Mutating a nanobody against a ParE-like toxin domain

The starting design is a nanobody (VHH) modelled against a Pseudomonadota protein containing a ParE-like toxin domain of a type II bacterial toxin-antitoxin system. All structures and binding effects here are computed, and none is measured.

Target sequence: MKPNYKPPFSRFVKKAHKPLQLAIEDAVEEICENPEIGEAKVGDLTGIWVYKFKFNRQEYLVAYRPPTPVETEQGAKVELLIIDFYQVGSHENFYDELKRYLRAEG

Starting nanobody: QVQLVESGGGLVRTGGSLRLSCAASGSVGRIFYTKWYRQAPGLQREWIATIFSRGKKTYASSVEGRFTGSRENEETVYLYLNNLEPEDTAVYYCEVLLLRTAESYWGQGTQVTVSS

The predicted pose of the binder on its target:
Amino acid sequence: MKPNYKPPFSRFVKKAHKPLQLAIEDAVEEICENPEIGEAKVGDLTGIWVYKFKFNRQEYLVAYRPPTPVETEQGAKVELLIIDFYQVGSHENFYDELKRYLRAEG
Amino acid sequence: QVQLVESGGGLVRTGGSLRLSCAASGSVGRIFYTKWYRQAPGLQREWIATIFSRGKKTYASSVEGRFTGSRENEETVYLYLNNLEPEDTAVYYCEVLLLRTAESYWGQGTQVTVSS
């Protein structure tokens, strides 16, 4: 599967210190290898999954959308399937910011 | 910035073998995957192999069992082509995806020609 980075994700990574960038990259690899590693969300966040990891005793969240079952069945090959990465950050305000982005994206 | 060079193509007889190389240079950073594609004249480009930085490898059914990928190091990936047939004749390309940006880079291709 191929990662696709949405602007909030890219902006956070660009501002992060190098050790945190590497930890986020490790999380991206884990998610791409096993998209079911995170927790599926419901309600306003239906279709979004969240993976949690710890770095330097702080918890970070990654919000992503794996391919849907329909996209998986319609995809010619698994190698062409895309995982959208929406946001990465610490727990504070994470979900409020994520919901704001998703509403603006439409 | 990132430059890819494929090499190792050439003319071989049916049943022969080749080793293709995909070498990345420049300010690469971490590579997420290297993919191999081929394009025969008049046909659409076909994906044939993916070699992930973590070591997982996947192949198209058309080449599985005959082609094997391996990562030599951070910058270089090989594709071993065995039991070559005339229908394997194509230009072979590699694609590298950078993990930090999710941007892809492509080489210019290497020609493989299999004679009967």

Numbering is sequential along each chain, not by an antibody scheme. The nanobody's R30 and R54 form salt bridges with an acidic target helix carrying E25, D26, E29 and E30. Its F32, Y33, L97, L99 and A102 cover the target's N-terminal strand and the neighbouring helix face, while its K35, W47, T50 and T58 gather around target E79. Every mutation is in the nanobody, and each candidate is compared with the working design, the best so far.

1. What does L97I do in CDR3?

Result: The modelled interface deteriorates. Leucine rests against target K2 and P3, but isoleucine keeps only K2. Branching closer to the backbone probably costs it the reach to P3, and a new salt bridge from nanobody R54 to target D26 does not compensate.

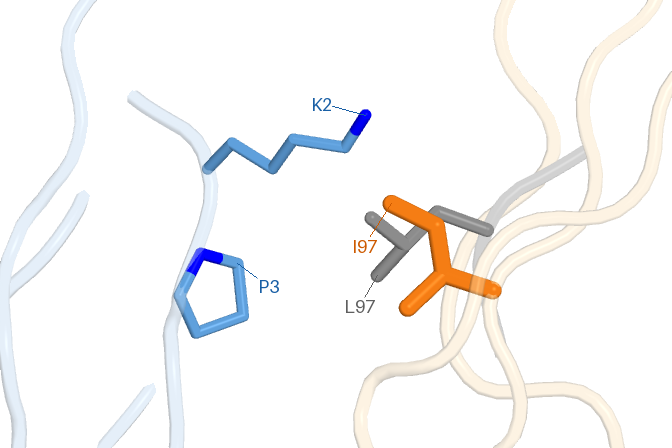
L97I beside target K2 and P3, with the old side chain gray, the new one orange and target residues blue. In every panel, a dashed line is a polar contact in that particular model; the text counts only contacts that most of the models share.

2. How does T50K in CDR2 fare?

Result: It is predicted to weaken binding. Threonine hydrogen-bonds to target E79, whereas lysine lies against it without forming a salt bridge. Nanobody R30 also loses its hydrogen bond to the backbone of target L22.

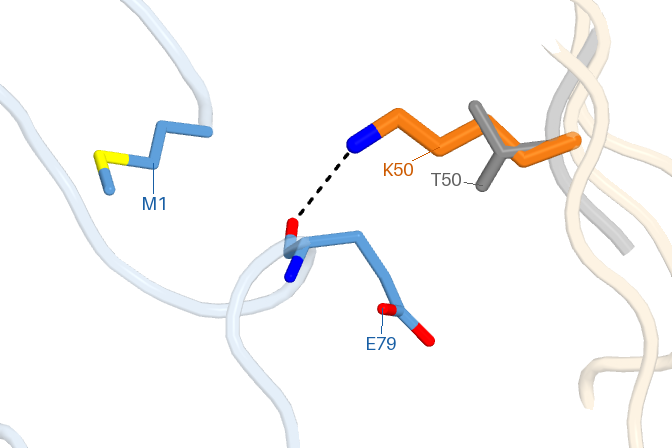
T50K with target M1 and E79.

3. What follows from Y33H in CDR1?

Result: The modelled interface deteriorates sharply. Tyrosine leans on target K2, but with histidine the nanobody cannot be placed reliably. The smaller, more polar ring may cover the lysine's hydrocarbon stem poorly.

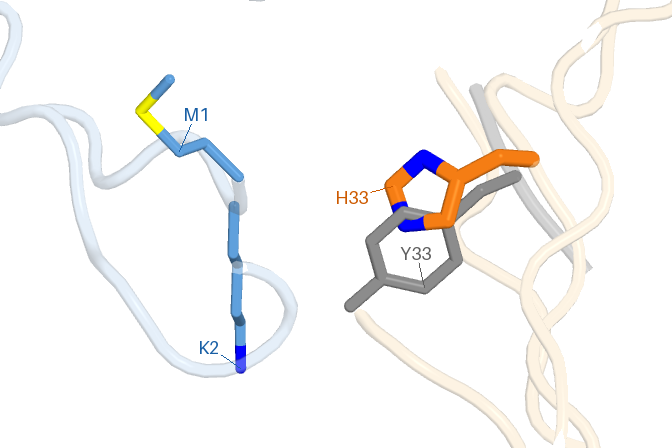
Y33H laid onto the earlier design's pose, with target M1 and K2.

4. What about Y33D in CDR1 with K56E in CDR2?

Result: The pair is predicted to weaken binding greatly, and no dependable pose emerges. Aspartate removes the ring beside target K2, while glutamate puts negative charge where lysine grazed target E33. Either could be responsible.

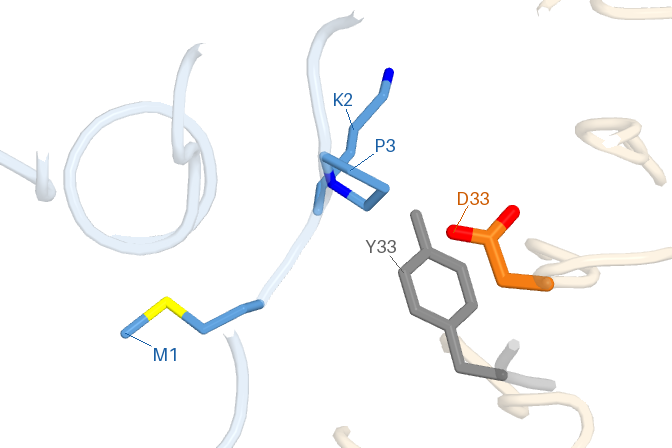
Y33D with target M1, K2 and P3.

5. How does L99Q in CDR3 compare?

Result: The modelled interface deteriorates severely, leaving the pose uncertain. Leucine nestles against target E25, V28 and E29 while its backbone hydrogen-bonds to target Y5. A polar amide probably suits this patch of valine and glutamate stems poorly.

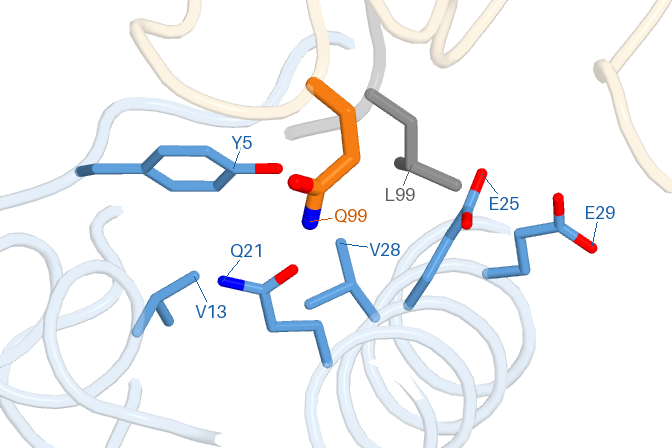
L99Q among target Y5, V13, Q21, E25, V28 and E29.

6. What happens with Y33F in CDR1 and K56R in CDR2?

Result: The modelled interface improves, and this candidate becomes the working design. Phenylalanine keeps the contact with target K2, so the hydroxyl appears dispensable. Arginine finds no lasting partner where lysine brushed target E33. The contacts do not explain the gain, and neither mutation can be credited alone.

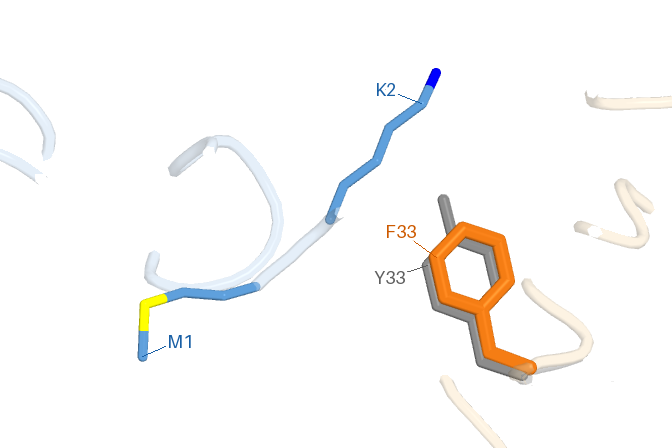
Y33F with target M1 and K2.

7. What does T50R do in CDR2?

Result: It is predicted to weaken binding greatly. Like lysine, arginine trades the hydrogen bond to target E79 for simple contact. Nanobody T58 loses its bond to E79 too, though R100 gains a salt bridge to target E25. Long side chains seem to fit badly here, even with a complementary charge.

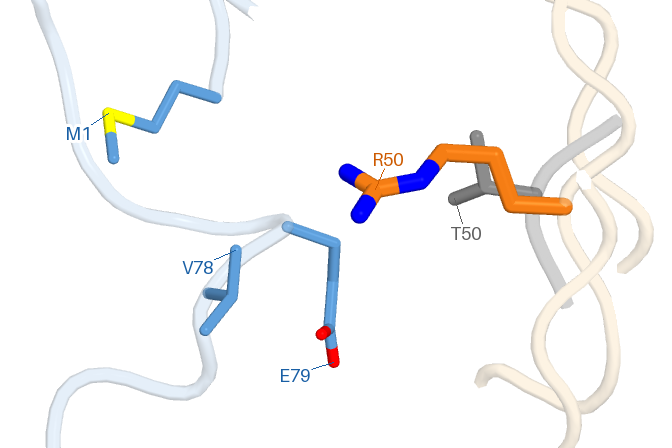
T50R with target M1, V78 and E79.

8. What is the effect of F52Y in CDR2?

Result: The modelled interface improves, and the working design takes on the mutation. Phenylalanine only skims target M1 and E79. Tyrosine settles against E79 and hydrogen-bonds to both it and the M1 backbone, so the added hydroxyl likely drives the gain. Nanobody Y37 and W47 also pick up contact with target L80.

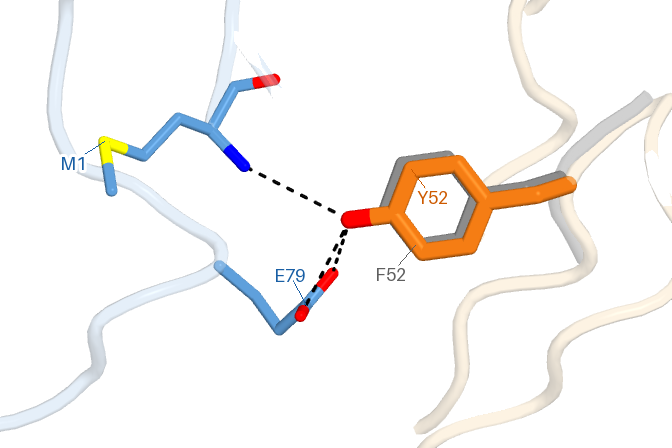
F52Y with target M1 and E79.

9. How does A102G in CDR3 fare?

Result: Predicted binding is essentially unchanged, so alanine stays. Its methyl group rests on target P3 and Y5, which glycine hardly reaches, and nanobody Y37 leaves target L80. These contacts appear to contribute little.

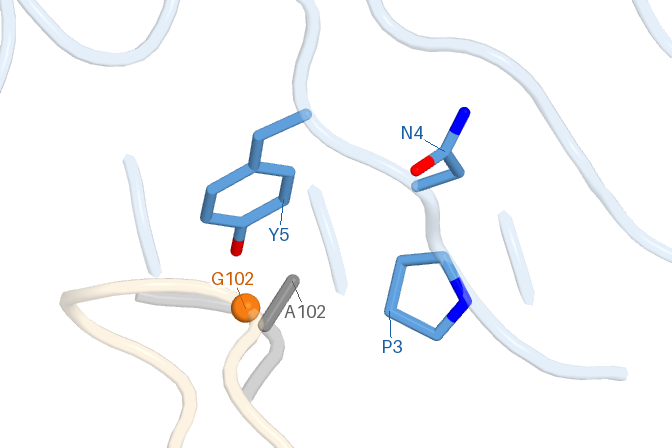
A102G with target P3, N4 and Y5.

10. What follows from S104Y in CDR3?

Result: The modelled interface deteriorates sharply. Tyrosine keeps serine's hydrogen bond to target K2 and adds close contact. However, nanobody K35 loses its bond to the target E79 backbone, W47 leaves E79, and Y37 leaves target L80. The bulky ring may lever that side of the interface away.

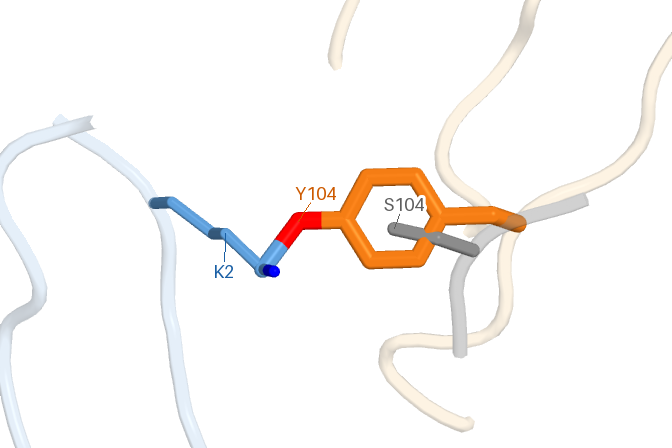
S104Y with target K2.

11. What about R30K with F33W, both in CDR1?

Result: Together they are predicted to weaken binding greatly. Lysine retains arginine's salt bridges to target D26 and E29 but loses target E25 and the L22 backbone. Tryptophan exchanges contact with target K2 for a hydrogen bond to the M1 backbone. Nanobody K35 also loses a salt bridge to target E79, and contacts with target L80 lapse. The mutations' shares cannot be separated.

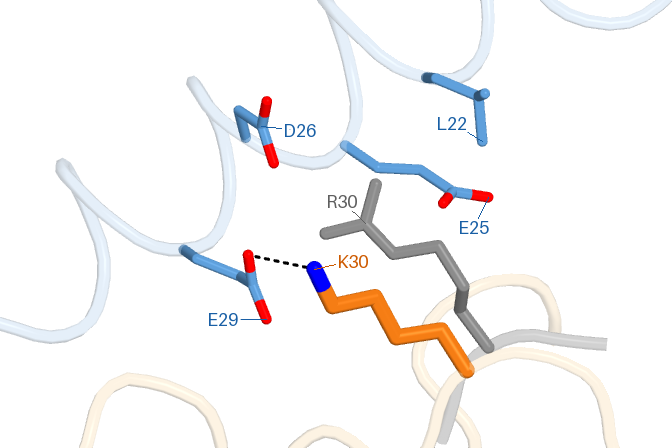
R30K with target L22, E25, D26 and E29.

12. How does F33W in CDR1 fare with T58N in CDR2?

Result: The modelled interface deteriorates. Tryptophan again swaps target K2 for the M1 backbone, and asparagine gives up threonine's hydrogen bond and contact with target E79. Target L80 is released in both tryptophan candidates, suggesting that the larger ring disturbs the fit, although it is never tried alone.

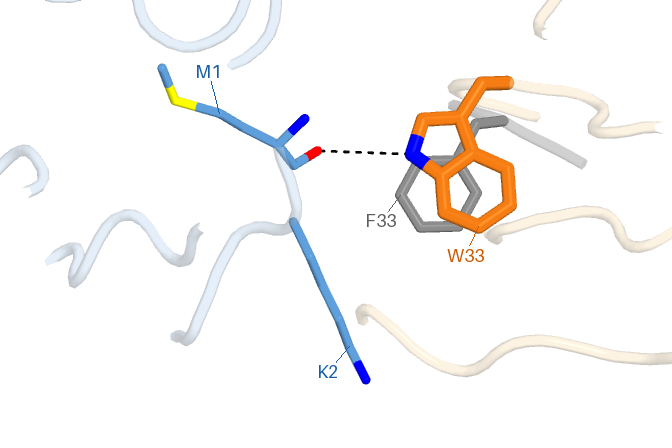
F33W with target M1 and K2.

13. What happens with F32Y in CDR1 and L97D in CDR3?

Result: This candidate is predicted to weaken binding greatly and yields no trustworthy pose. Phenylalanine had covered target P3, E29 and C32, and leucine target K2 and P3. Burying a charged aspartate against proline is a plausible cause, but this pair alone cannot establish it.

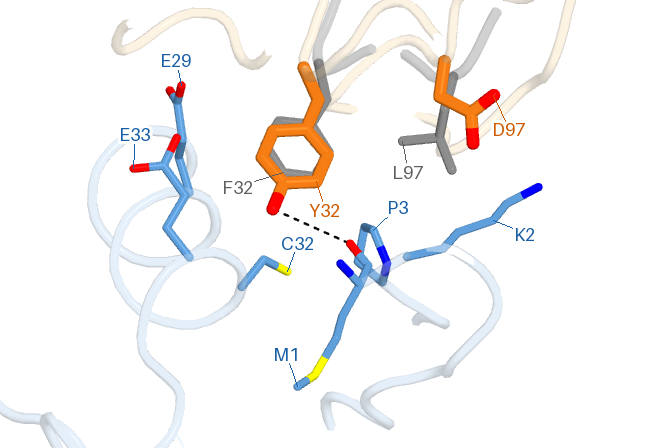
F32Y and L97D with target M1, K2, P3, E29, C32 and E33.

14. What does S53R do in CDR2?

Result: It is predicted to strengthen binding and joins the working design. Serine's hydrogen bond to target E29 becomes a salt bridge, which suits the acidic helix. Nanobody R56 also gains a salt bridge to target E79, and R30 settles against target L22, although Y37 leaves target L80.

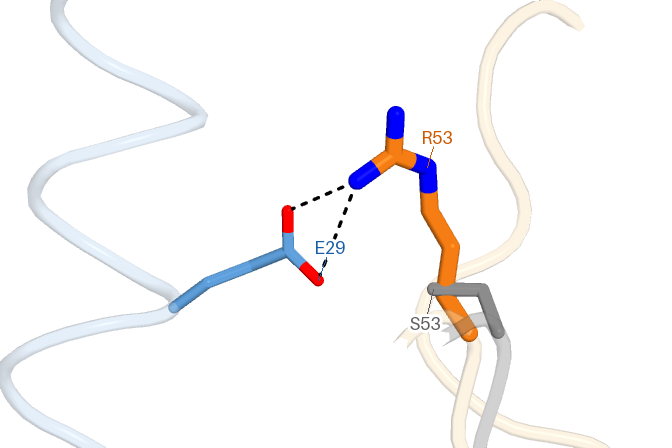
S53R with target E29.

15. How does R100H in CDR3 compare?

Result: The modelled interface holds about level, and arginine is kept. Histidine makes only glancing contacts, giving up a hydrogen bond to target Q21 and a salt bridge to target E25. Those bonds may be worth little, or renewed contact between nanobody Y37 and target L80 may offset their loss.

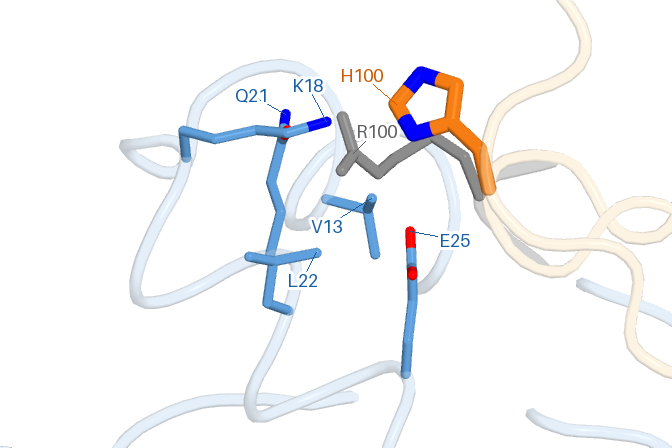
R100H with target V13, K18, Q21, L22 and E25.

16. What does F32Y in CDR1 do alone?

Result: Predicted binding hardly changes, so phenylalanine remains. Both rings cover target P3, E29 and C32. This points to L97D as the main problem in candidate 13, though the working design has since acquired S53R.

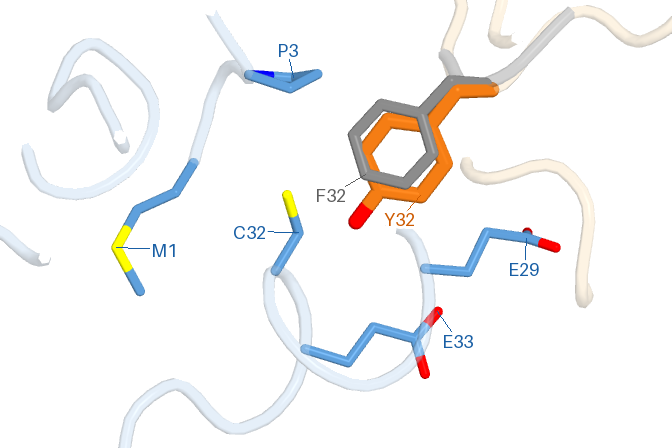
F32Y with target M1, P3, E29, C32 and E33.

17. What is the effect of R54K in CDR2?

Result: The modelled interface is about as good, and the mutation is not adopted. Arginine forms salt bridges to target E29, E30 and E33, while lysine keeps only E30. Nanobody R56 also loses its bridge to target E79. Retaining positive charge near the helix may be enough.

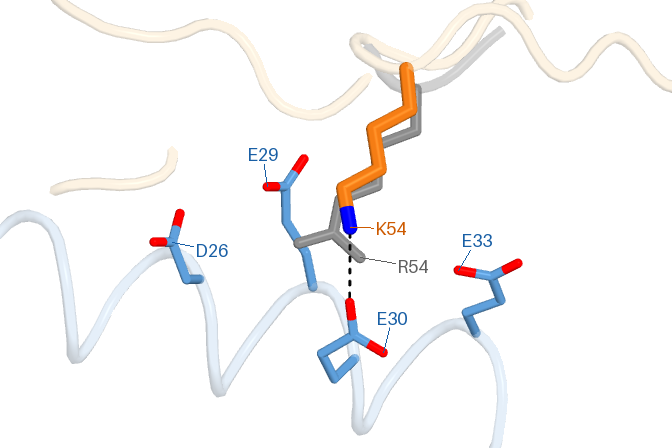
R54K with target D26, E29, E30 and E33.

18. How does F32K in CDR1 fare?

Result: It is predicted to weaken binding greatly. Lysine still touches target P3 and C32 but loses E29, and nanobody Y52 loses its bond to the target M1 backbone. Since phenylalanine and tyrosine both serve, this site probably needs a broad ring rather than a flexible, charged chain.

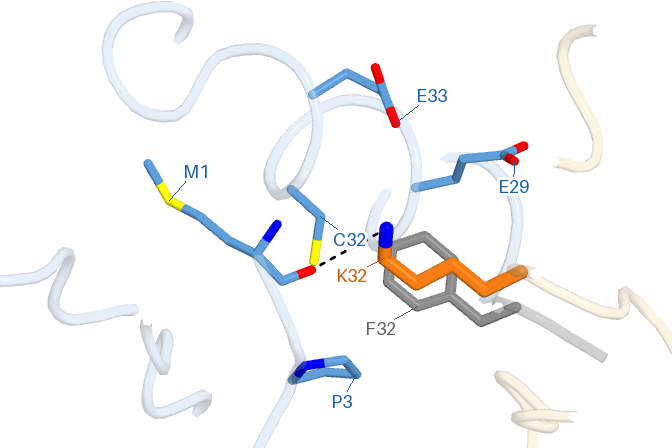
F32K with target M1, P3, E29, C32 and E33.

19. What follows from F33M in CDR1 with L99F in CDR3?

Result: The modelled interface deteriorates severely, and the pose shifts. Methionine loses target K2 and only brushes M1 and P3. The new phenylalanine keeps the backbone bond to target Y5 but moves from V28 and E29 toward V13, Q21 and I24. Nanobody R30 loses target L22 and D26, and F32 slides off target C32. The ring may be too large for leucine's site, but either mutation could contribute.

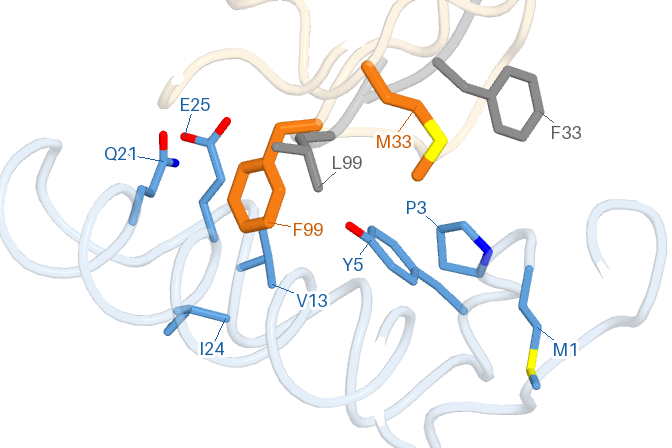
L99F and F33M with target M1, P3, Y5, V13, Q21, I24 and E25.

The best design overall is candidate 14, carrying Y33F, F52Y, S53R and K56R. Its interface is modelled with confidence, and it is predicted to bind far more strongly than the starting design.

Final nanobody: QVQLVESGGGLVRTGGSLRLSCAASGSVGRIFFTKWYRQAPGLQREWIATIYRRGRKTYASSVEGRFTGSRENEETVYLYLNNLEPEDTAVYYCEVLLLRTAESYWGQGTQVTVSS

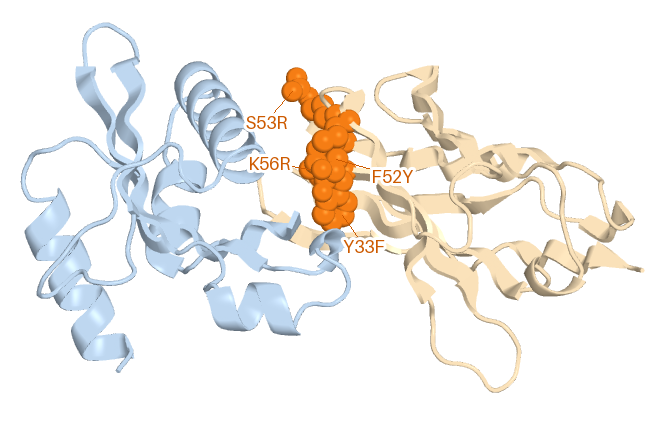
The final complex, with the target pale blue, the nanobody pale orange and side chains that differ from the start as orange spheres.

Against the target's N-terminal strand and adjoining helix face, the predictions favor closely fitted hydrophobic side chains: phenylalanine or tyrosine at nanobody position 32, phenylalanine at 33, and leucine at 97 and 99. Along the acidic helix they favor positive charge, with arginine retained at nanobody position 30, arginine at 53, and arginine or lysine at 54. Around target E79 they favor hydroxyl groups, from nanobody T50, Y52 and probably T58. Nanobody positions 100 and 102 tolerate the smaller residues tried.

The predictions argue against charged or strongly polar replacements in the hydrophobic patch, long basic side chains at nanobody position 50, and a bulky ring at 104.